# A minibinder at the surface of a winged helix protein

The target was a winged helix DNA-binding domain-containing protein from Ferroplasmaceae.

Target sequence: MDNNIQKELTDLLRQISVEISNTPMDSSSRLIIIMALAVSKRMKLSDLMKVTGCGKGSIENHISKLESYGFIKTEKISFFKSPRVYAELTDSGKKFYENYLQLVGKFLKDSESKEDHT

Starting binder sequence: EEPEDKFRLLKPLLRPIHRAGSILDEIGEIDPDDEEDVEKLRELIRELKEAFREMLEIPKLLEYIKEGRFDERRFARRALRRGRR

Folding the sequences together gives this model.
């Protein structure tokens, strides 16, 4: 019984891992970026550096991967003395985030059916 | 535009995301035919459940921050208590 439930949970975890591997979410920093943008809608690159703790090179790499996959879009405003880059989620990025949270919620629900909460 | 105060609240709450990713990587290396790895898998699943529970509280807290209704100490304690099981 426990082994069967372990196999079912492992299969669900593999689904979660496949969702991550088929997208540029194989980095915790990129998921953090998605979460922050889901709430704030639009953020400066400098603010994303603060949220993630990433340096400039790392954040630019994460942003480039997320943009090339279509999860975010960026706008460069060179009007200021140094260019400012803003990022926001596309509809595809919002959909991925919501689907990812649904899978995590399903995992928690399925794994808790046999614990001290119903 | 006071986004830095909001983002200061985010940093400690984002740690469960890092932990969940690390645990998923360890689970991906499990050999289901190795009895020792199977025992490790049980512990990793328990740890992952805790990390996921904390992670699911983050969007709720971010919505409260966005709406200006956030009490940092009150909500952070409630989110962490829920994830401690």
């Amino acid at each position: 019984m426990d082994n069967n439930i372990q196999k079912e949970l492992t299969d669900l975890l593999r689904q979660i891992s496949v969702e991550i591997s088929n997208t540029p979410m194989d980095s915790s920093s990129r998921l953090i970026i998605i979460m922050a943008l889901a709430v704030s809608k639009r953020m400066k690159l400098s603010d994303l550096m603060k949220v993630t703790g990433c340096g400039k090179g790392s954040i630019e790499n994460h942003i480039s991967k997320l943009e090339s996959y279509g999860f975010i879009k960026t706008e460069k405003i060179s009007f200021f003395k140094s260019p400012r880059v803003y990022a926001e989620l596309t509809d595809s990025g919002k959909k991925f985030y919501e689907n990812y949270l649904q899978l995590v919620g399903k995992f928690l629900k399925d794994s808790e059916s046999k614990e001290d909460h119903t | 535009e006071e986004p830095e105060d909001k983002f200061r609240l985010l940093k400690p709450l984002l740690r469960p995301i890092h932990r969940a990713g690390s645990i998923l990587d360890e689970i991906g290396e499990i050999d289901p035919d190795d009895e020792e790895d199977v025992e490790k898998l049980r512990e990793l699943i328990r740890e992952l459940k805790e990390a996921f529970r904390e992670m699911l509280e983050i969007p709720k807290l971010l919505e409260y921050i966005k709406e200006g209704r956030f009490d940092e100490r009150r909500f952070a304690r409630r989110a962490l208590r829920r994830g401690r099981r």

All structures and binding effects described here were predicted by computation, not measured in a laboratory.

## The contact faces of the binder's helices

The first variant changed binder leucine 56 to arginine and was predicted to fall far short of the parent sequence, meaning the best design so far. Leu56, in the second helix, had rested against target Val104 and Leu108. The variant could not be placed reliably on the target, perhaps because a charged group suited this hydrophobic patch poorly.

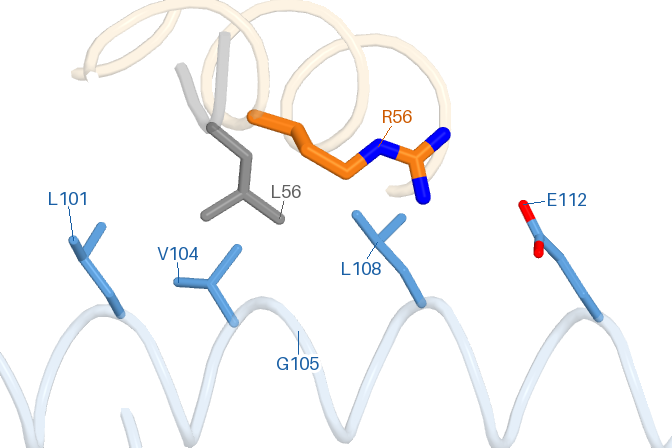
Leucine 56 to arginine near target Leu101, Val104 and Leu108, with the old side chain gray, the new one orange and target residues blue. Throughout, dashed lines are the polar contacts of just the one model drawn; some don't hold up in repeat predictions, and the text doesn't count them.

With phenylalanine 7 swapped to isoleucine, predicted binding was weaker than for the parent sequence. In the first helix, Phe7 had lain against target Met43, Asp47 and Val51. The smaller, branched isoleucine kept the position hydrophobic, but no dependable pose emerged, so the cause of the loss remained uncertain.

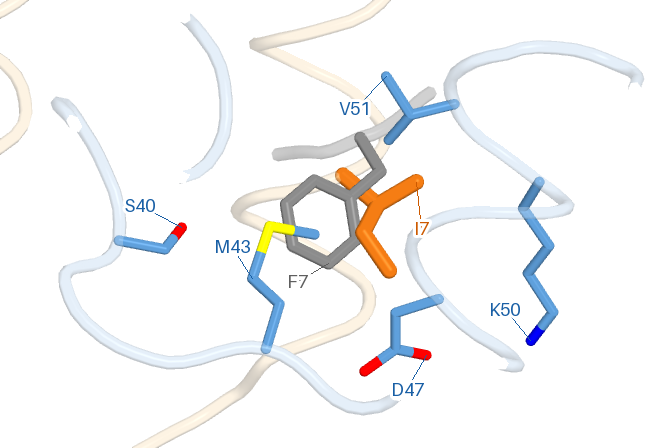
Phenylalanine 7 to isoleucine near target Met43, Asp47 and Val51.

As for isoleucine 17 to threonine, methionine 55 to lysine and leucine 56 to tryptophan together, the modelled binding was far looser. Ile17 had met target Ser28, Leu31, Ile32 and Met35, while Met55 had met target Met35, Tyr100 and Val104. The swaps brought a hydroxyl, a charge and a bulky ring to largely nonpolar surfaces. The pose became uncertain, and no single swap could be blamed.

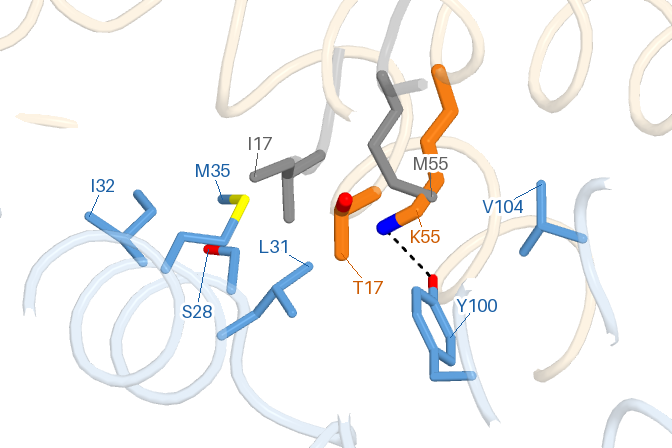
Isoleucine 17 to threonine and methionine 55 to lysine, with target Leu31, Ile32, Met35, Tyr100 and Val104.

Arginine 53 to proline yielded a binder predicted to grip much less firmly than the parent sequence. Arg53 had leaned on target Leu108 and formed salt bridges with target Glu112 and Glu115. The variant had no trustworthy pose. Proline lacks the amide hydrogen that a helix needs, so it may have distorted the second helix besides removing the charge.

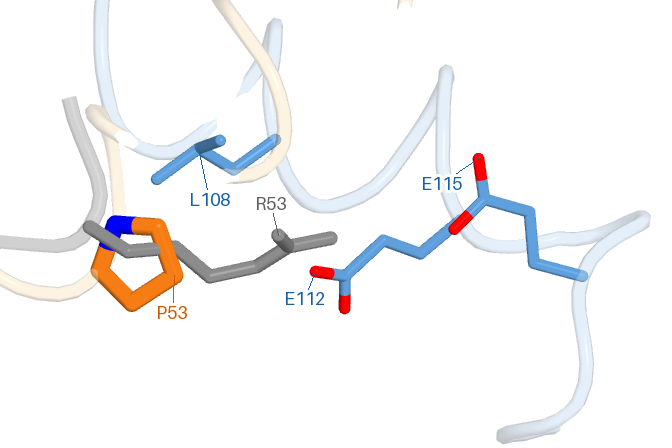
Arginine 53 to proline near target Leu108, Glu112 and Glu115, with the variant laid onto the earlier design's pose.

## Around target Met35 and Ile32

Following the swap of proline 59 to leucine, the binder was expected to bind more tightly, and it became the parent sequence. Pro59, in the second helix, had only grazed target Tyr97, whereas Leu59 settled against target Met35 and Leu101. Binder Phe7 also gained contact with target Lys50, and binder Leu10 with target Ala36. Leucine probably filled unused hydrophobic space and may have steadied the helix.

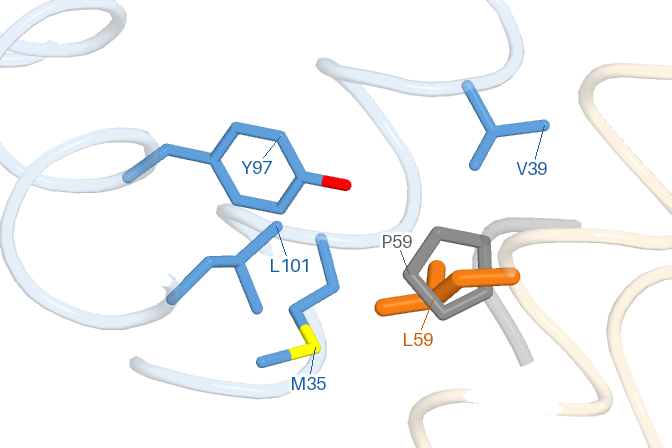
Proline 59 to leucine among target Met35, Val39, Tyr97 and Leu101.

A variant with leucine 14 changed to glutamine outperformed the parent sequence in the predictions and replaced it. Leu14, in the first helix, had touched target Ile32. Gln14 kept that contact, reached target Val51 and Thr52, and hydrogen-bonded to the backbone of target Lys50 and Val51. Its amide apparently satisfied polar backbone groups in a way that a hydrocarbon side chain could not.

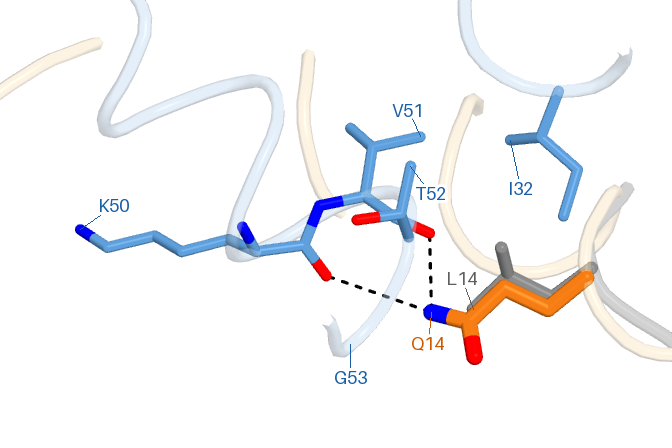
Glutamine replacing leucine 14 beside target Ile32, Lys50, Val51 and Thr52.

With glutamine 14 to phenylalanine, leucine 56 to threonine and leucine 62 to tryptophan in place, computed binding was weaker. Phe14 retained only target Ile32 and lost the backbone hydrogen bonds. Thr56 touched target Leu108 instead of Val104, Trp62 stayed against target Val39, and binder Arg53 left target Leu108. The missing hydrogen bonds were a plausible cause, although the three swaps could not be separated.

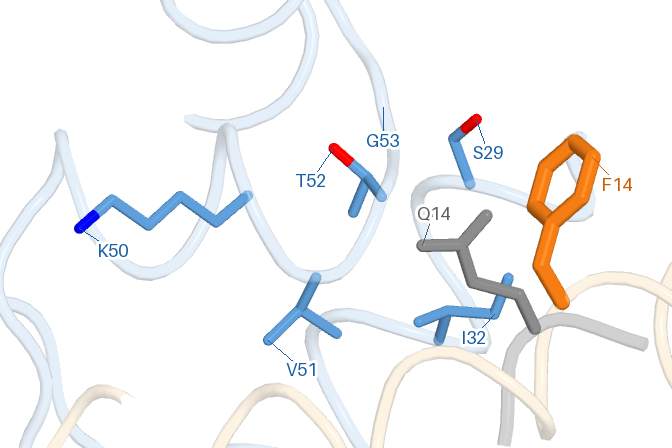
Glutamine 14 to phenylalanine beside target Ile32, Lys50, Val51 and Thr52.

## The amino termini and the surface near target Ser28

For glutamate 2 to lysine, predicted binding matched that of the parent sequence, which was retained. Neither side chain made a lasting target contact from the binder's opening loop, which probably explained the indifference to a reversed charge.

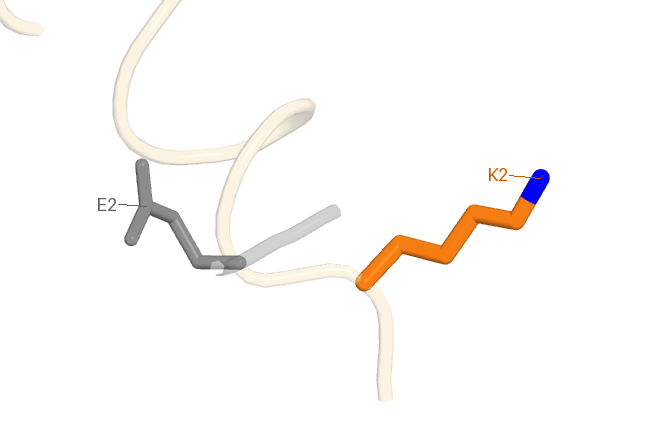
Glutamate 2 to lysine, with the old binder laid onto the new pose and no target residue close enough to be drawn.

Glutamate 1 to aspartate, together with isoleucine 17 to tryptophan, gave a binder with a far weaker predicted grip. Position 1 stayed clear of the target. Trp17 kept target Ser28 and Leu31 but exchanged Ile32 and Met35 for Ile20, Met25 and Tyr100, hydrogen-bonding to the Met25 backbone. The pose shifted: binder Leu10 traded target Met43 for Met35, and binder Gln14 lost its packing and hydrogen bond with target Val51. The large ring likely displaced the first helix, though it was not tested alone.

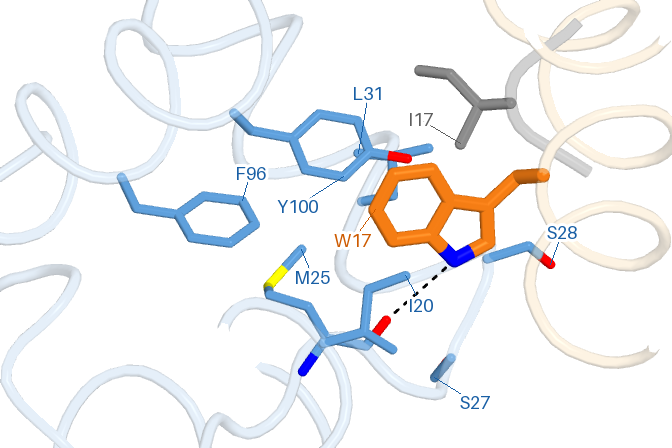
Isoleucine 17 to tryptophan among target Ile20, Met25, Ser28, Leu31 and Tyr100.

After histidine 18 was changed to isoleucine, the binder was expected to bind as tightly as the parent sequence, and the swap was left out. His18 had rested against target Ser28 and Ile32, which Ile18 only brushed. These first-helix contacts seemed to contribute little.

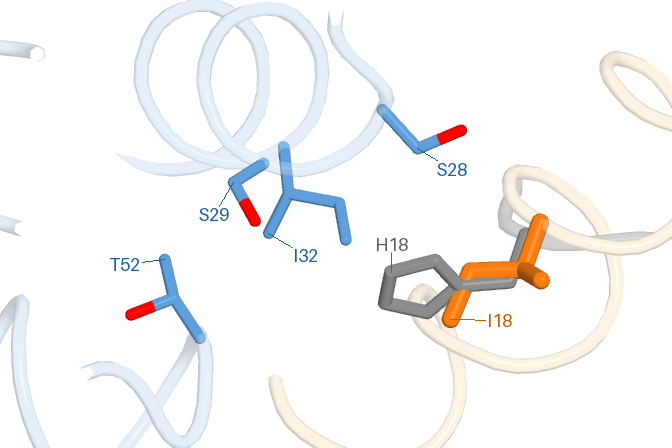
Histidine 18 to isoleucine near target Ser28 and Ile32.

The variant carrying arginine 42 to valine performed like the parent sequence in the predictions and was set aside. From the second helix, Arg42 had hydrogen-bonded to the backbone of target Met1, while Val42 merely skimmed target Gln6. A bond to a chain end, which is often mobile, may have been worth little.

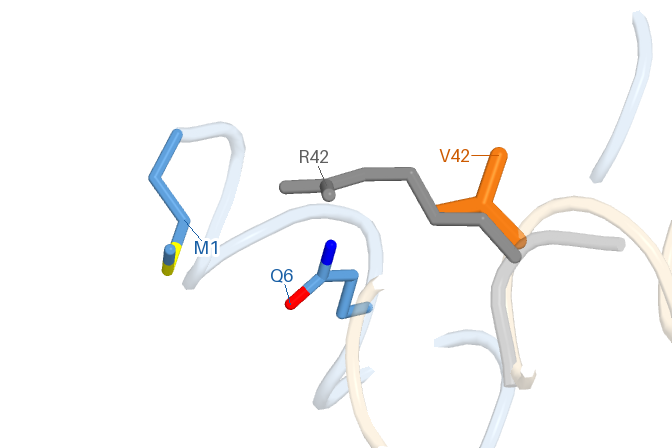
Arginine 42 to valine near target Met1 and Gln6.

## The patches at target Lys50, Val39 and Val104

With phenylalanine 7 to aspartate and lysine 66 to tyrosine in place, predicted binding was stronger, and this variant became the parent sequence. Asp7 kept contact with target Lys50 but gave up Asp47 and Val51. Tyr66, in the second helix, stayed against target Val39 without lysine's hydrogen bond to the backbone of target Ala38. Binder Glu63 gained a hydrogen bond to target Tyr97, while binder Leu48 left target Leu13. An acid beside a lysine and a ring over a valine were both reasonable pairings, but the contacts did not clearly explain the gain.

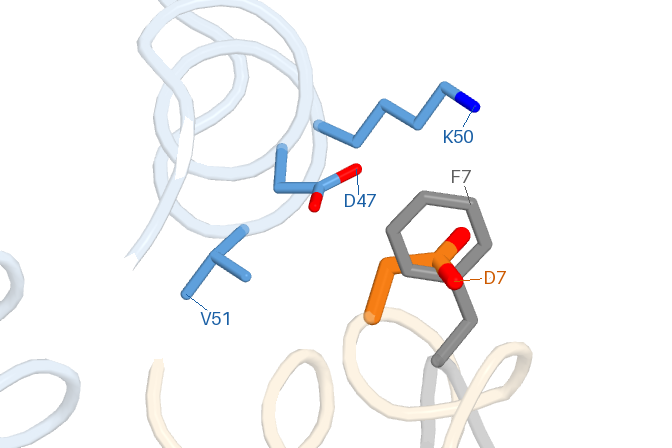
Phenylalanine 7 to aspartate near target Asp47, Lys50 and Val51.

As for leucine 56 to arginine on this newer parent sequence, the modelled binding was looser. This time a pose was obtained: Arg56 touched target Val104 and Leu108, where leucine had touched only Val104, and binder Met55 gained target Met35. The added contact evidently did not compensate, possibly because holding a charge against nonpolar side chains cost it favorable interactions with water.

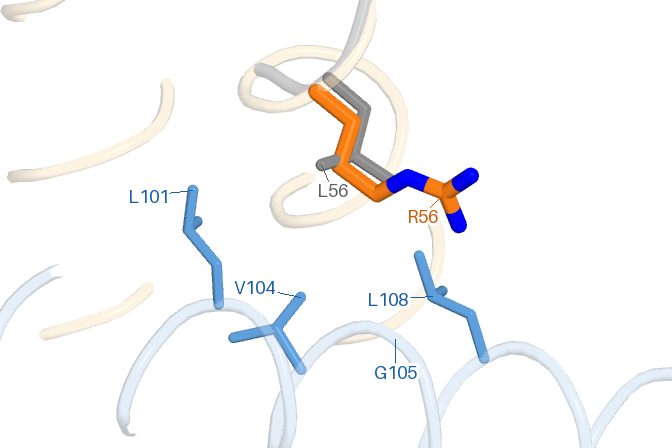
Leucine 56 to arginine beside target Leu101, Val104 and Leu108.

Aspartate 7 to isoleucine, leucine 41 to isoleucine and leucine 56 to methionine yielded a binder predicted to grip more firmly, and all three were carried forward. Ile7 added target Asp47 and Val51 to Lys50. Ile41 sat against target Gln6, which leucine had hardly reached, and the flexible, uncharged Met56 spanned target Leu101 and Val104. The backbone of binder Val38 also hydrogen-bonded to target Gln6, and binder Leu48 regained target Leu13. No swap could be credited alone, and because isoleucine at position 7 had fared worse in the starting sequence, its value may have depended on context.

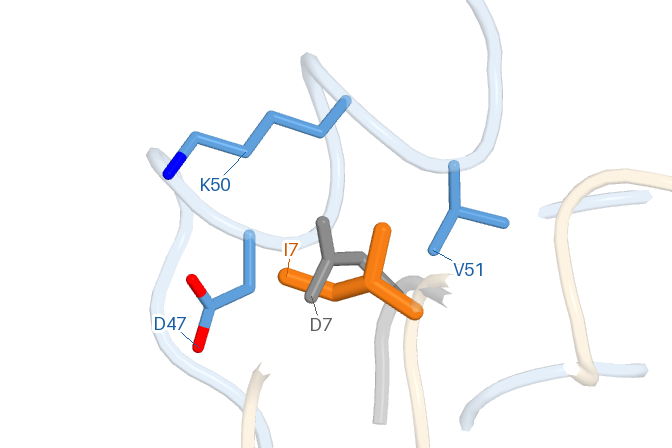
Aspartate 7 to isoleucine beside target Asp47, Lys50 and Val51.

Following histidine 18 to tryptophan, leucine 48 to glutamate and leucine 59 to phenylalanine, the binder was expected to bind about as tightly as the parent sequence, which stood. Trp18 kept target Ser28 but lost Ile32, and Glu48 still lay against target Leu13 and Phe107. Phe59 added target Val39 and Tyr97 to Met35 and Leu101. Elsewhere, binder Ile45 gained target Gln6, binder Arg53 left target Leu108, and binder Glu63 lost its bond to target Tyr97. Gains and losses may have cancelled.

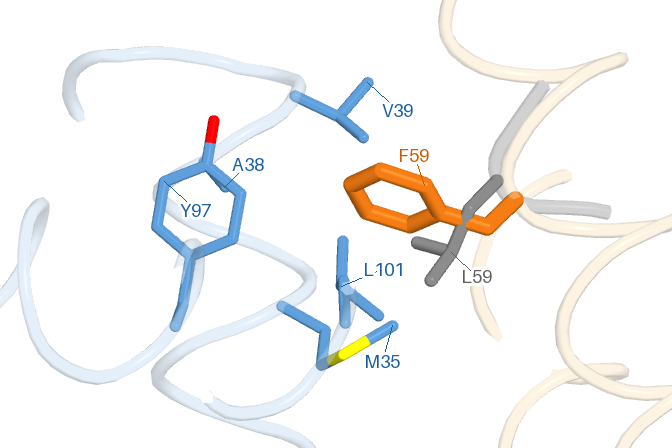
Leucine 59 to phenylalanine among target Met35, Val39, Tyr97 and Leu101.

## The charged rim and the surface near target Leu13

A variant with proline 3 changed to arginine was predicted to perform like the parent sequence and was not adopted. At the start of the first helix, Pro3 had scarcely met target Asp47. Arg3 formed a salt bridge with it but also approached the positive target Lys44, so repulsion may have offset attraction.

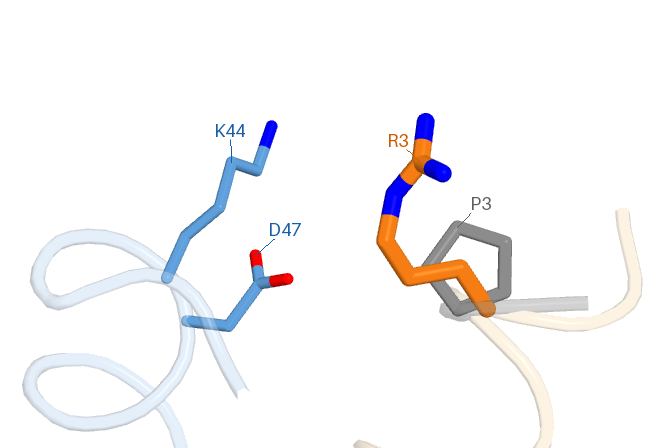
Proline 3 to arginine near target Lys44 and Asp47.

With isoleucine 27 to threonine, lysine 40 to arginine and arginine 53 to alanine in place, computed binding was about the same, and none was kept. Thr27 met target Leu13 more fully than isoleucine had, while binder Leu24 moved from target Leu13 to Ile16. Position 40 had no stable target contact with either side chain. Ala53 lost the salt bridge to target Glu112 and only brushed Leu108, at no evident net cost.

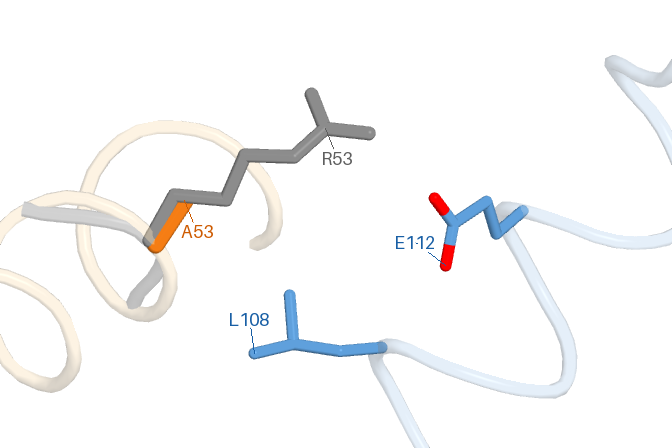
Arginine 53 to alanine near target Leu108 and Glu112.

For arginine 53 to alanine paired with glutamate 63 to threonine, predicted binding again matched the parent sequence, which remained unchanged. Ala53 gave up the same contacts, and Thr63 traded the hydrogen bond to target Tyr97 for a faint touch on target Val39. Both polar links appeared dispensable. Since alanine favors helices, this suggested that proline at position 53 had done its damage mainly through the backbone.

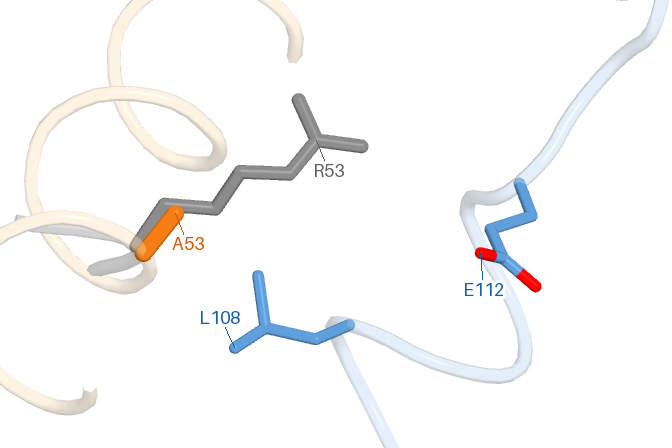
Alanine in place of arginine 53, with target Leu108 and Glu112.

Isoleucine 45 to leucine gave a binder predicted to grip just as firmly as the parent sequence, and it was not retained. Ile45, in the second helix, had contacted target Leu9 and Phe107. Leu45 added target Gln6 and Leu13, while binder Lys49 lost target Ser111. Either isomer seemed to cover this patch adequately.

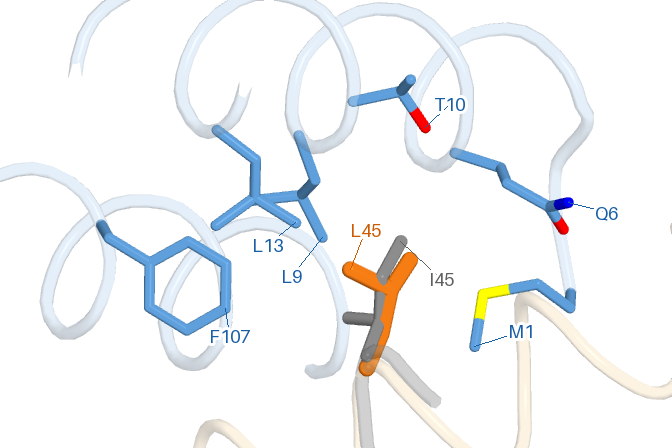
Isoleucine 45 to leucine among target Gln6, Leu9, Leu13 and Phe107.

## What the target asked of a binder

The best design overall combined phenylalanine 7 to isoleucine, leucine 14 to glutamine, leucine 41 to isoleucine, leucine 56 to methionine, proline 59 to leucine and lysine 66 to tyrosine. It was predicted to bind far better than the starting binder, with a confidently modelled interface.

Final binder sequence: EEPEDKIRLLKPLQRPIHRAGSILDEIGEIDPDDEEDVEKIRELIRELKEAFREMMEILKLLEYIYEGRFDERRFARRALRRGRR

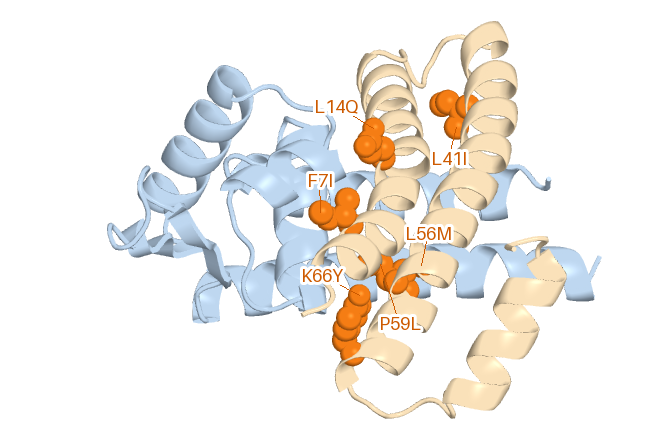
The whole final complex, with the target pale blue, the binder pale orange and side chains that differ from the start as orange spheres.

The predictions favored a largely hydrophobic second helix. Binder Ile45, Leu48 and Phe52 gathered around target Phe107, while binder Met55, Met56 and Leu59 covered target Tyr100, Val104, Leu101 and Met35. Binder Leu62 and Tyr66 extended this face to target Val39. Leucine at position 59 had direct support from a single swap, whereas Phe52 was never varied.

On the first helix, the predictions favored glutamine at position 14, where it could hydrogen-bond to the target backbone near Val51, and the compact, nonpolar Ile17 against target Leu31 and Ile32. Binder Ile7 and Leu10 also met target Val51, although position 7 showed no consistent preference.

The predictions argued against proline at positions 53 and 59, arginine at position 56 and, less certainly, tryptophan at position 17. Binder positions 2, 3, 18, 42 and 63 tolerated the swaps tried, and making or losing a salt bridge at the rim changed predicted binding little.